The binder, a nanobody, covered a surface formed by strands and neighboring helices of an HPr-rel-A system PqqD family peptide chaperone from an unclassified Methylocaldum. All structures and binding outcomes here were computed, not measured.

Target: MTLRVVTLCSAARLKISPLWQDECVVFDAASCNTYAVPKLSAQILEMLQAEKELKTSTILAGINAKGDLDEQELIRVLDITLEEFQRLGLIEIIAS

Starting nanobody: DVQLVESGGGLVQPGGSLRLSCAASGRIFRLLPVGWFRQAPGKAREFVVAISSSGRIKDAVSLEGRFTISRDNAKNTVYLQINSLRPEDTAVYYCASRLIFILTGEISVDDMRYWGQGTLVTVSS

Structure prediction before any mutation:
């Protein structure tokens, strides 16, 4: 896992709500888009709302405490989640 | 990356049934919505049906209830049951996925990130 710094996009204004078991709804007021995301991915956004920016190692530690996935699987989930959120304009990833 | 593998295609007679499977390695599959698409000879690939990680289903209106999707997260597998097969159902069937499931709007080929190689279904008289 490459160490990076992650922040919410400055324009992103997110509301995160439960949807169904293990899924959440993310509403982005900036784009008016609505997404269904895994609860694990929503937890990453919640951490970023609370802390503004985080290192990927800190994000991994936070989601690891709450899941039953092994570390390699969690790293894979984190990398894919960050790529998807960046592509949607929800986060920015800054190389260290 | 996520690798998807379809299976269960084959040659069937009209009125028959098939069950297709879409499998991936690793427990990340339990987090992924899965969609089925198909591509008939000479036609564009089109959306058939999708199931979210928690079991919510979205289907194409034209399917007339002949297609049933289900998932078994313990086996990391999604199933597509196709009943009352017609010659126009002849196509290569693909499973596809993306981590984020769009809650509104139409599901299209361009929305998917991970694709299987496809399994051929042939319905012949």
């Amino acid at each position: 896992m490459t160490l990076r710094v992650v922040t919410l996009c400055s324009a992103a204004r997110l509301k995160i709500s439960p949807l169904w078991q293990d899924e959440c709804v993310v509403f982005d007021a900036a784009s008016c888009n609505t997404y269904a995301v895994p609860k694990l991915s929503a937890q990453i956004l919640e951490m970023l709302q609370a802390e503004k920016e985080l290192k990927t190692s800190t994000i991994l530690a936070g989601i690891n405490a709450k899941g039953d996935l092994d570390e390699q699987e969690l790293i894979r989930v984190l990398d894919i989640t960050l790529e998807e959120f960046q592509r949607l304009g929800l986060i920015e990833i800054i190389a260290s | 990356d996520v690798q998807l593998v379809e299976s269960g295609g084959g040659l069937v007679q009209p009125g028959g049934s098939l069950r297709l499977s879409c499998a991936a390695s690793g427990r990340i599959f339990r987090l992924l919505p899965v969609g089925w698409f198909r591509q008939a000879p000479g036609k564009a690939r089109e959306f058939v049906v999708a199931i979210s990680s928690s079991g919510r289903i979205k289907d194409a209106v034209s399917l007339e209830g002949r297609f049933t999707i289900s998932r078994d997260n313990a086996k990391n597998t999604v199933y597509l049951q196709i009943n009352s097969l017609r010659p126009e159902d002849t196509a290569v069937y693909y499973c596809a996925s993306r981590l984020i499931f769009i809650l509104t709007g139409e599901i299209s080929v361009d929305d998917m990130r991970y694709w299987g190689q496809g399994t051929l279904v042939t319905v012949s008289s």

Numbering is sequential along each chain, with no antibody scheme. The nanobody's CDR1 lay against the target helix bearing Arg76 and Val77, its CDR2 met Trp20 and Glu23, and its CDR3 reached between the Thr34–Val37 strand and the helical face around Glu84. Each step edited the template, meaning the best nanobody so far.

## Step 1: Position 103

With leucine 103 changed to isoleucine, predicted affinity was essentially unchanged. Both CDR3 side chains rested against the target's Val25, Thr34, Tyr35 and Ala36, and isoleucine added a main-chain hydrogen bond to Thr34. This patch apparently accepted either hydrophobic shape. The template kept leucine.

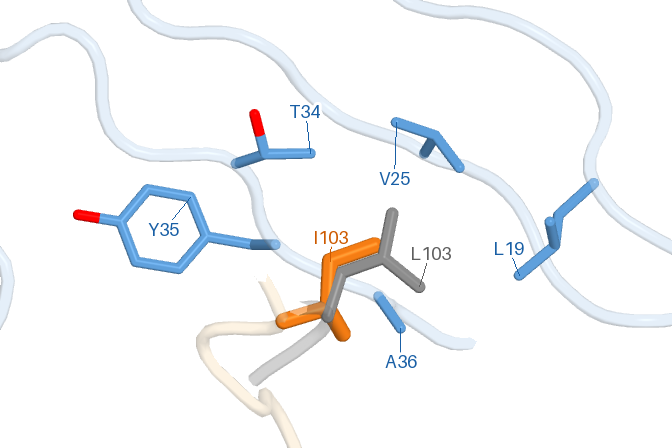
Leucine 103 to isoleucine beside Val25, Thr34, Tyr35 and Ala36, with the old side chain in gray, the new in orange and the target's residues in blue. Dashes in these pictures mark polar contacts in a single prediction; the description keeps to bonds found in a majority of the models.

## Step 2: Position 28

After isoleucine 28 became leucine, the binder showed a loss in predicted affinity. The CDR1 isoleucine had sat against the target's Arg76 and Val77, whereas leucine only grazed them, and the binder's Leu31 lost Val77 too. Branching close to the backbone probably fitted this helix better, and isoleucine stayed.

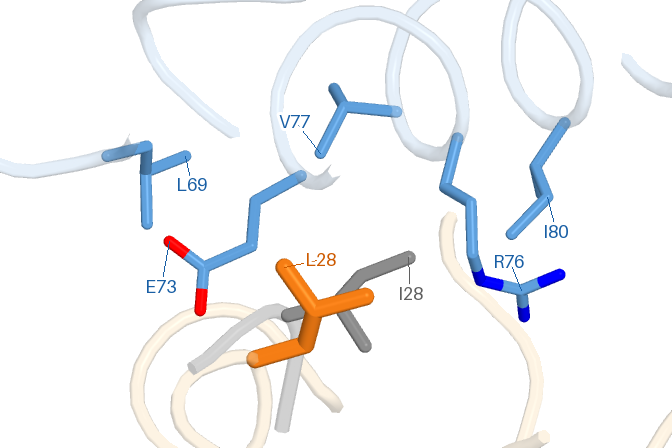
Isoleucine 28 to leucine near the target's Glu73, Arg76 and Val77.

## Step 3: Position 113

Relative to the template, arginine 113 to aspartate made a poorer binder in the prediction. The CDR3 arginine had formed a salt bridge with the target's Glu83 while lying near the like-charged Arg87. With aspartate, the binder could not be placed reliably, perhaps because an acid now faced Glu83 and Glu84. The edit was dropped.

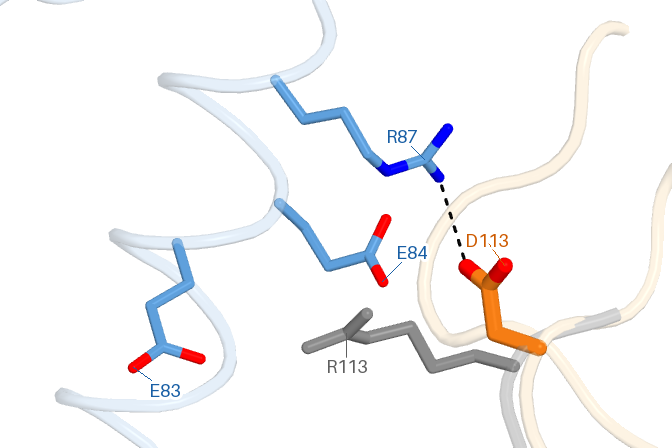
Arginine 113 to aspartate with the target's Glu83, Glu84 and Arg87.

## Step 4: Position 31

For leucine 31 to asparagine, the computed verdict was neutral. Leucine had touched the target's Pro38 and Val77, while asparagine found no lasting partner. The binder's Phe29 picked up Val77, which may have compensated within CDR1. The template was unchanged.

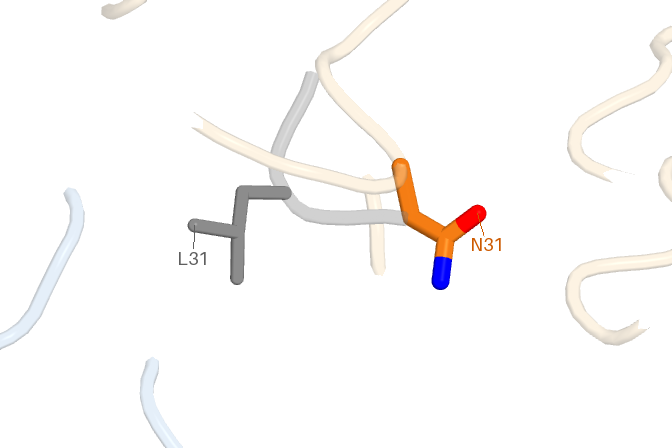
Leucine 31 to asparagine, with the old binder laid onto the new pose and no target residue close enough to draw.

## Step 5: Positions 54 and 103

Once serine 54 to asparagine and leucine 103 to aspartate were in the sequence, predicted affinity was far lower. The CDR2 serine had touched the target's Trp20 and hydrogen-bonded to Glu23, and the leucine had covered the patch around Val25. The new complex was too uncertain to read. Burying a charge on that patch was plausibly costly, but the edits could not be separated, and neither was kept.

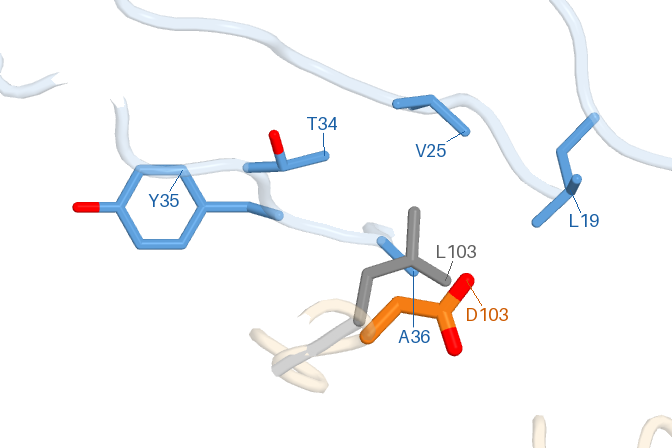
Leucine 103 to aspartate beside the target's Val25, Thr34, Tyr35 and Ala36.

## Step 6: Position 98

After arginine 98 became tyrosine, modelled affinity fell below the template's. The CDR3 arginine had formed a salt bridge with the target's Glu84, despite the nearby Arg87. Tyrosine held no consistent contact, and the binder's Asp1 and Ile28 lost hold of Arg76, suggesting a disturbance beyond the edited site. Arginine stayed.

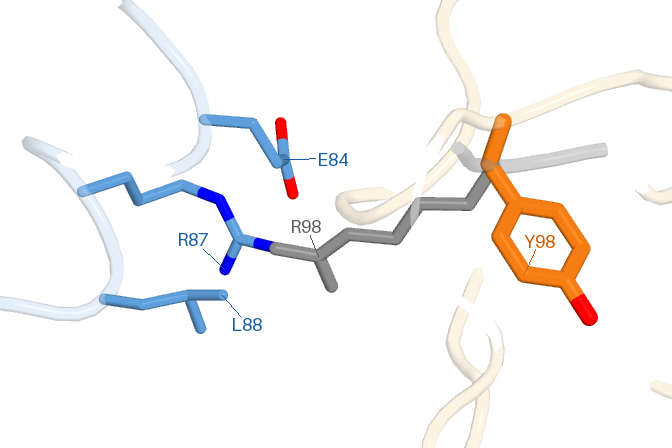
Arginine 98 to tyrosine near the target's Glu84, Arg87 and Leu88.

## Step 7: Position 53

Changing serine 53 to aspartate made the nanobody a weaker predicted binder. Serine had only brushed the target's Glu23, and aspartate put a negative charge beside it. Repulsion was the likely cost, at a glutamate that the binder's Ser52, Ser54 and Arg56 all engaged. The edit was discarded.

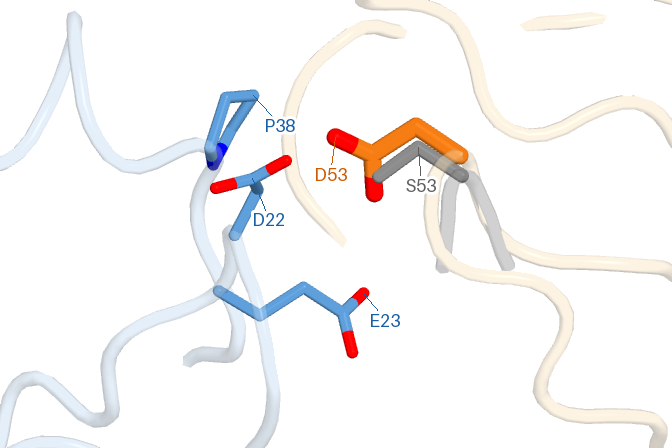
Serine 53 to aspartate near the target's Asp22, Glu23 and Pro38.

## Step 8: Positions 104 and 113

For threonine 104 to asparagine together with arginine 113 to tyrosine, the computed verdict was favorable. Threonine had lacked a stable partner, whereas asparagine hydrogen-bonded to the target's backbone at Cys32 and Thr34 and touched Asn33. Tyrosine gave up the Glu83 salt bridge but lay against Glu84 and Arg87, removing a close pairing of positive charges. The binder's Arg98 also lost its bridge to Glu84.

An amide suits exposed backbone, and a neutral ring can lie along charged side chains of either sign, so either edit could have helped. Both entered the template.

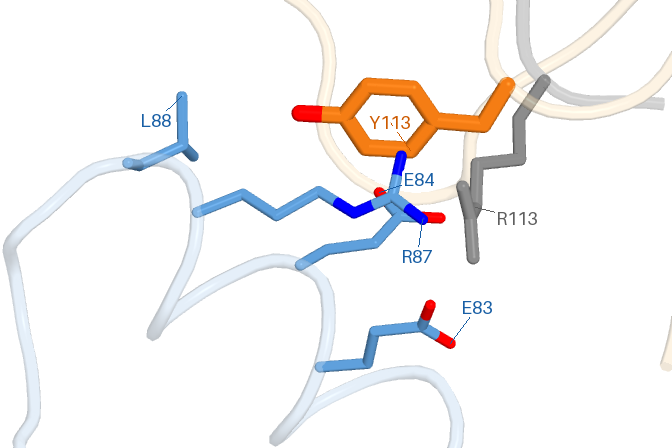
Arginine 113 to tyrosine with the target's Glu83, Glu84, Arg87 and Leu88.

## Step 9: Positions 31 and 103

With leucine 31 to phenylalanine and leucine 103 to glycine in place, predicted affinity dropped sharply. Phenylalanine kept the target's Val77 and traded Pro38 for Leu40 and Leu69. Glycine retained the main-chain bond to Thr34 but left Val25, Tyr35 and Ala36 without the leucine's cover. That loss was the likelier cause, though it was not tested alone. Neither edit was retained.

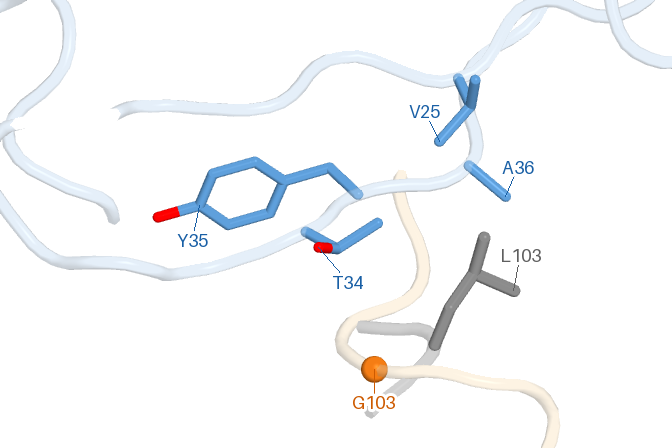
Leucine 103 to glycine beside the target's Val25, Thr34, Tyr35 and Ala36.

## Step 10: Position 104

After asparagine 104 became tyrosine, the binder showed a large loss in predicted affinity. The ring still touched the target's Thr34, but the hydrogen bonds to the Cys32 and Thr34 backbone were gone, as was the distant salt bridge from the binder's Arg56 to Glu23. The site seemed to prefer a compact polar group, and asparagine stayed.

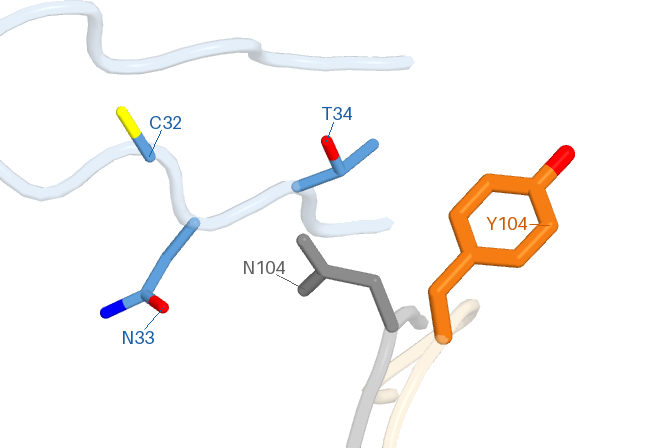
Asparagine 104 to tyrosine near the target's Cys32, Asn33 and Thr34.

## Step 11: Positions 104 and 113

Relative to the template, asparagine 104 to aspartate with tyrosine 113 to phenylalanine gave a poorer predicted binder. Aspartate, which cannot donate a side-chain hydrogen bond, lost the links to the target's backbone and only skimmed Thr34. Phenylalanine kept Glu84 but exchanged Arg87 for Ile80. Either change might have been responsible, and both were dropped.

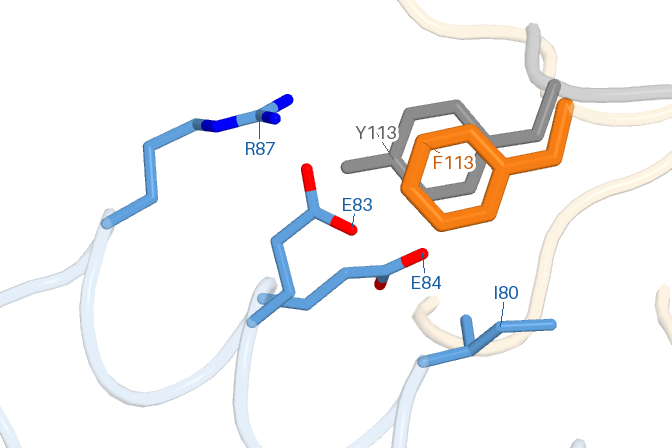
Tyrosine 113 to phenylalanine, with the old binder laid onto the new pose, near the target's Ile80, Glu84 and Arg87.

## Step 12: Position 101

For phenylalanine 101 to methionine, the modelled verdict was favorable. Both CDR3 residues made the same backbone-to-backbone hydrogen bond with the target's Ala36, and nothing else changed at the interface, so the contacts did not explain the gain. Methionine joined the template.

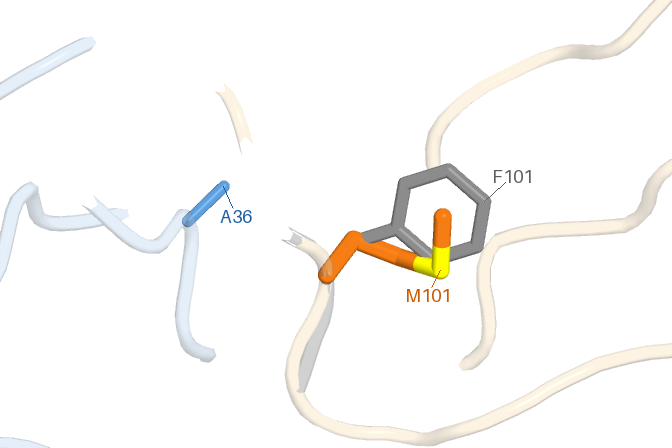
Phenylalanine 101 to methionine beside the target's Ala36.

## Step 13: Position 98

Once arginine 98 was replaced by isoleucine, predicted affinity was much lower. By now arginine only grazed the target's Glu84 and Leu88, and isoleucine actually made closer contact with Glu84. Elsewhere, however, the binder's Ile28 lost Ile80, Arg56 lost its bridge to Glu23, and Leu103 lost Val25. Arginine may have been supporting the overall fit, and it was kept.

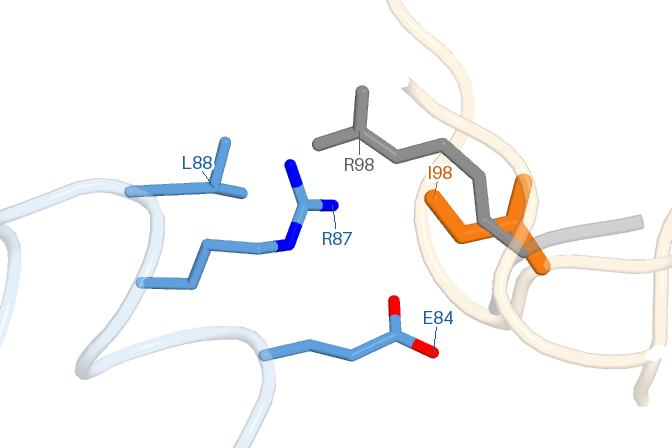
Arginine 98 to isoleucine near the target's Glu84, Arg87 and Leu88.

## Step 14: Position 53

After serine 53 became alanine, predicted affinity was on a par with the template's. Both residues made only glancing contact with the target's Glu23. The hydroxyl thus looked dispensable, consistent with charge having been aspartate's problem. The template kept serine.

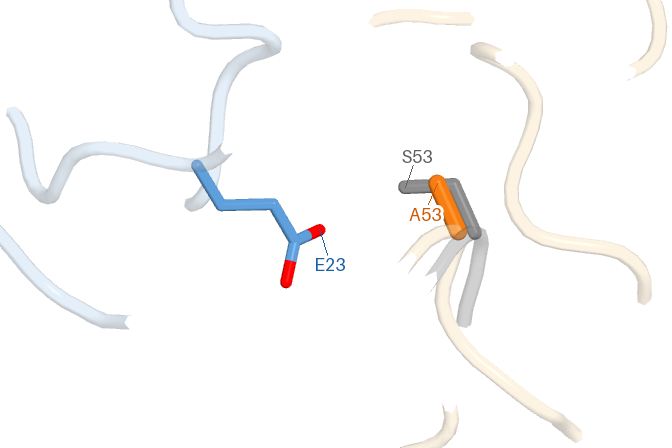
Serine 53 to alanine beside the target's Glu23.

## Step 15: Position 102

Isoleucine 102 to leucine made an equivalent binder in the prediction. Either CDR3 side chain leaned on the target's Asn33 and Tyr35, and no other contacts shifted. Branching seemed to matter less here than at position 28, and the edit was not adopted.

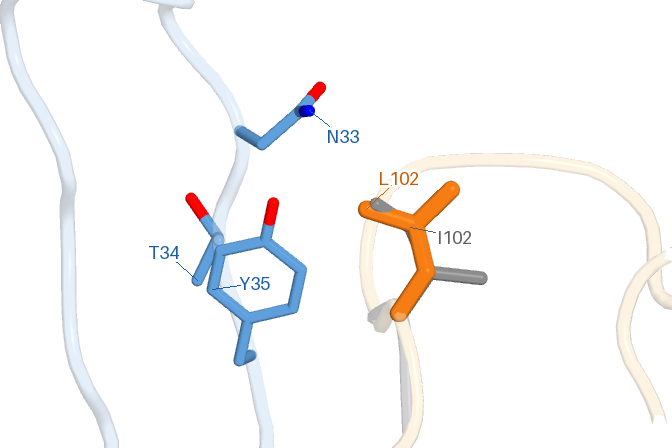
Isoleucine 102 to leucine with the target's Asn33, Thr34 and Tyr35.

## Step 16: Position 102

For isoleucine 102 to proline, the computed verdict was favorable. Proline gave up the contact with the target's Asn33 and only brushed Thr34 and Tyr35, while the binder's Ser54 gained a backbone hydrogen bond to Glu23. Local contact did not account for the gain. Proline restricts the backbone and may have steadied CDR3 between residues 101 and 103, which both bonded to the target's strand. It entered the template.

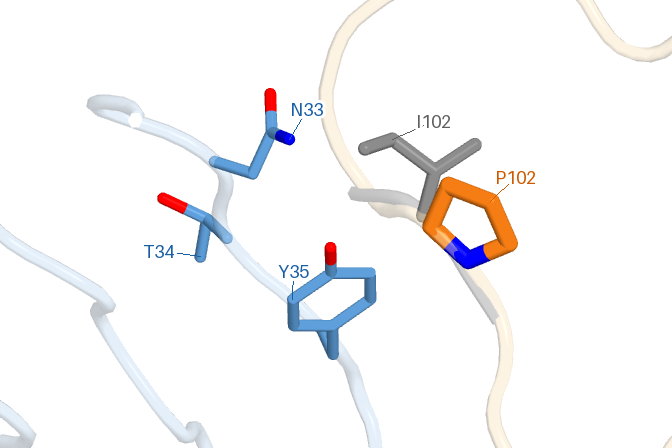
Isoleucine 102 to proline with the target's Asn33, Thr34 and Tyr35.

## Step 17: Position 98

With arginine 98 changed to serine, predicted affinity was lower. Serine formed a hydrogen bond to the target's Glu84, which arginine had only grazed, so the contacts offered no explanation. Since aromatic, aliphatic and small polar replacements had all lost ground, arginine perhaps helped shape the loop or offset the nearby acidic charge. It stayed.

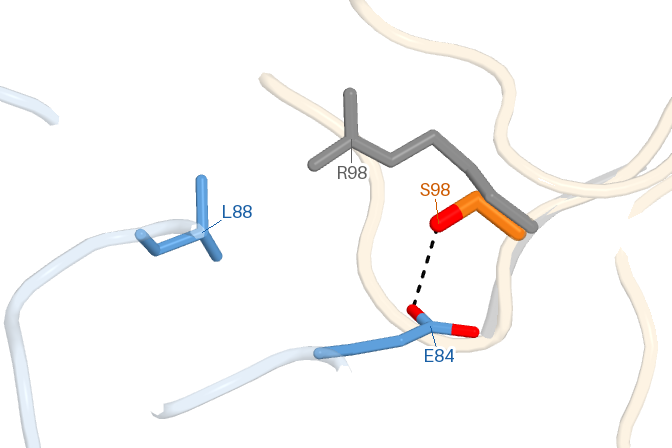
Arginine 98 to serine near the target's Glu84 and Leu88.

## Step 18: Positions 56 and 104

After arginine 56 to valine and asparagine 104 to aspartate, the binder showed parity with the template in predicted affinity. Valine traded the salt bridge with the target's Glu23 for contact with Trp20, and aspartate lost the hydrogen bond to the Thr34 backbone. The new hydrophobic contact may have offset these losses, or the polar links may have mattered little in this template. Neither edit was carried forward.

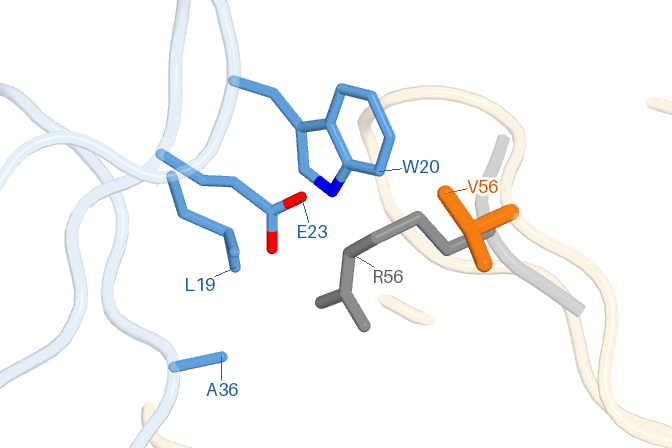
Arginine 56 to valine near the target's Leu19, Trp20 and Glu23.

## Step 19: Position 53

Serine 53 to alanine, now alongside Pro102, again gave an equivalent predicted binder. Both side chains stayed at the fringe of the target's Glu23, and the binder's Ser52 lost its hydrogen bond to that glutamate with little apparent cost. Serine remained.

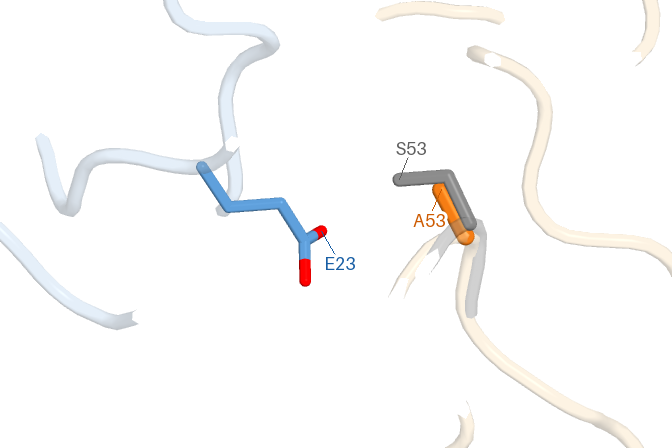
Serine 53 to alanine next to the target's Glu23.

## The resulting design

The best design was the template from step 16, carrying phenylalanine 101 to methionine, isoleucine 102 to proline, threonine 104 to asparagine and arginine 113 to tyrosine, all in CDR3. It was predicted to bind far better than the starting nanobody, with a confidently modelled interface.

Final nanobody: DVQLVESGGGLVQPGGSLRLSCAASGRIFRLLPVGWFRQAPGKAREFVVAISSSGRIKDAVSLEGRFTISRDNAKNTVYLQINSLRPEDTAVYYCASRLIMPLNGEISVDDMYYWGQGTLVTVSS

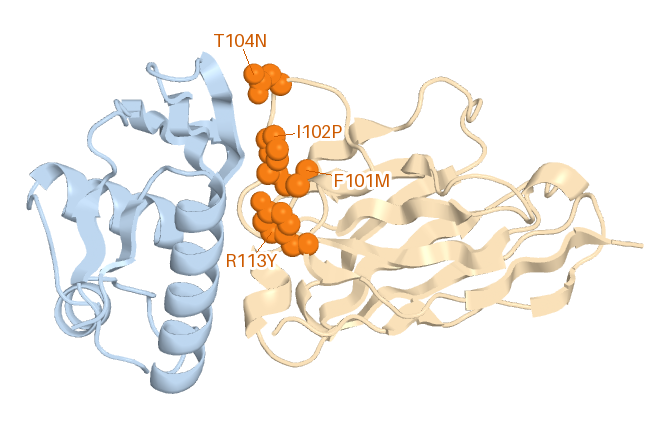
The whole final complex, with the target in pale blue, the binder in pale orange and the side chains that differ from the start as orange spheres.

## What this target wants

The predictions favored a hydrophobic CDR3 fastened to the target's strand by main-chain hydrogen bonds, from binder position 101 to Ala36 and from 103 to Thr34. The binder's Leu99 and Ile100, never varied, covered the surface around Val37, Pro38, Ile80 and Phe85. Methionine was preferred at 101, proline at 102, and leucine or isoleucine at 103. Asparagine at 104 and tyrosine at 113 helped as a pair, offering an amide to the target's backbone and a ring to Glu84 and Arg87. Position 98 favored arginine even when its contacts were faint.

In CDR1, the models preferred isoleucine at 28 against the target's Arg76 and Val77, while 31 tolerated asparagine. In CDR2, hydrogen-bond donors surrounded the target's Glu23, and 53 accepted serine or alanine.

The predictions argued against aspartate at 53 or 113, both near target glutamates, against tyrosine at 104, and against replacing Arg98. They also suggested avoiding a charged or absent side chain at 103, although those edits were seen only in pairs.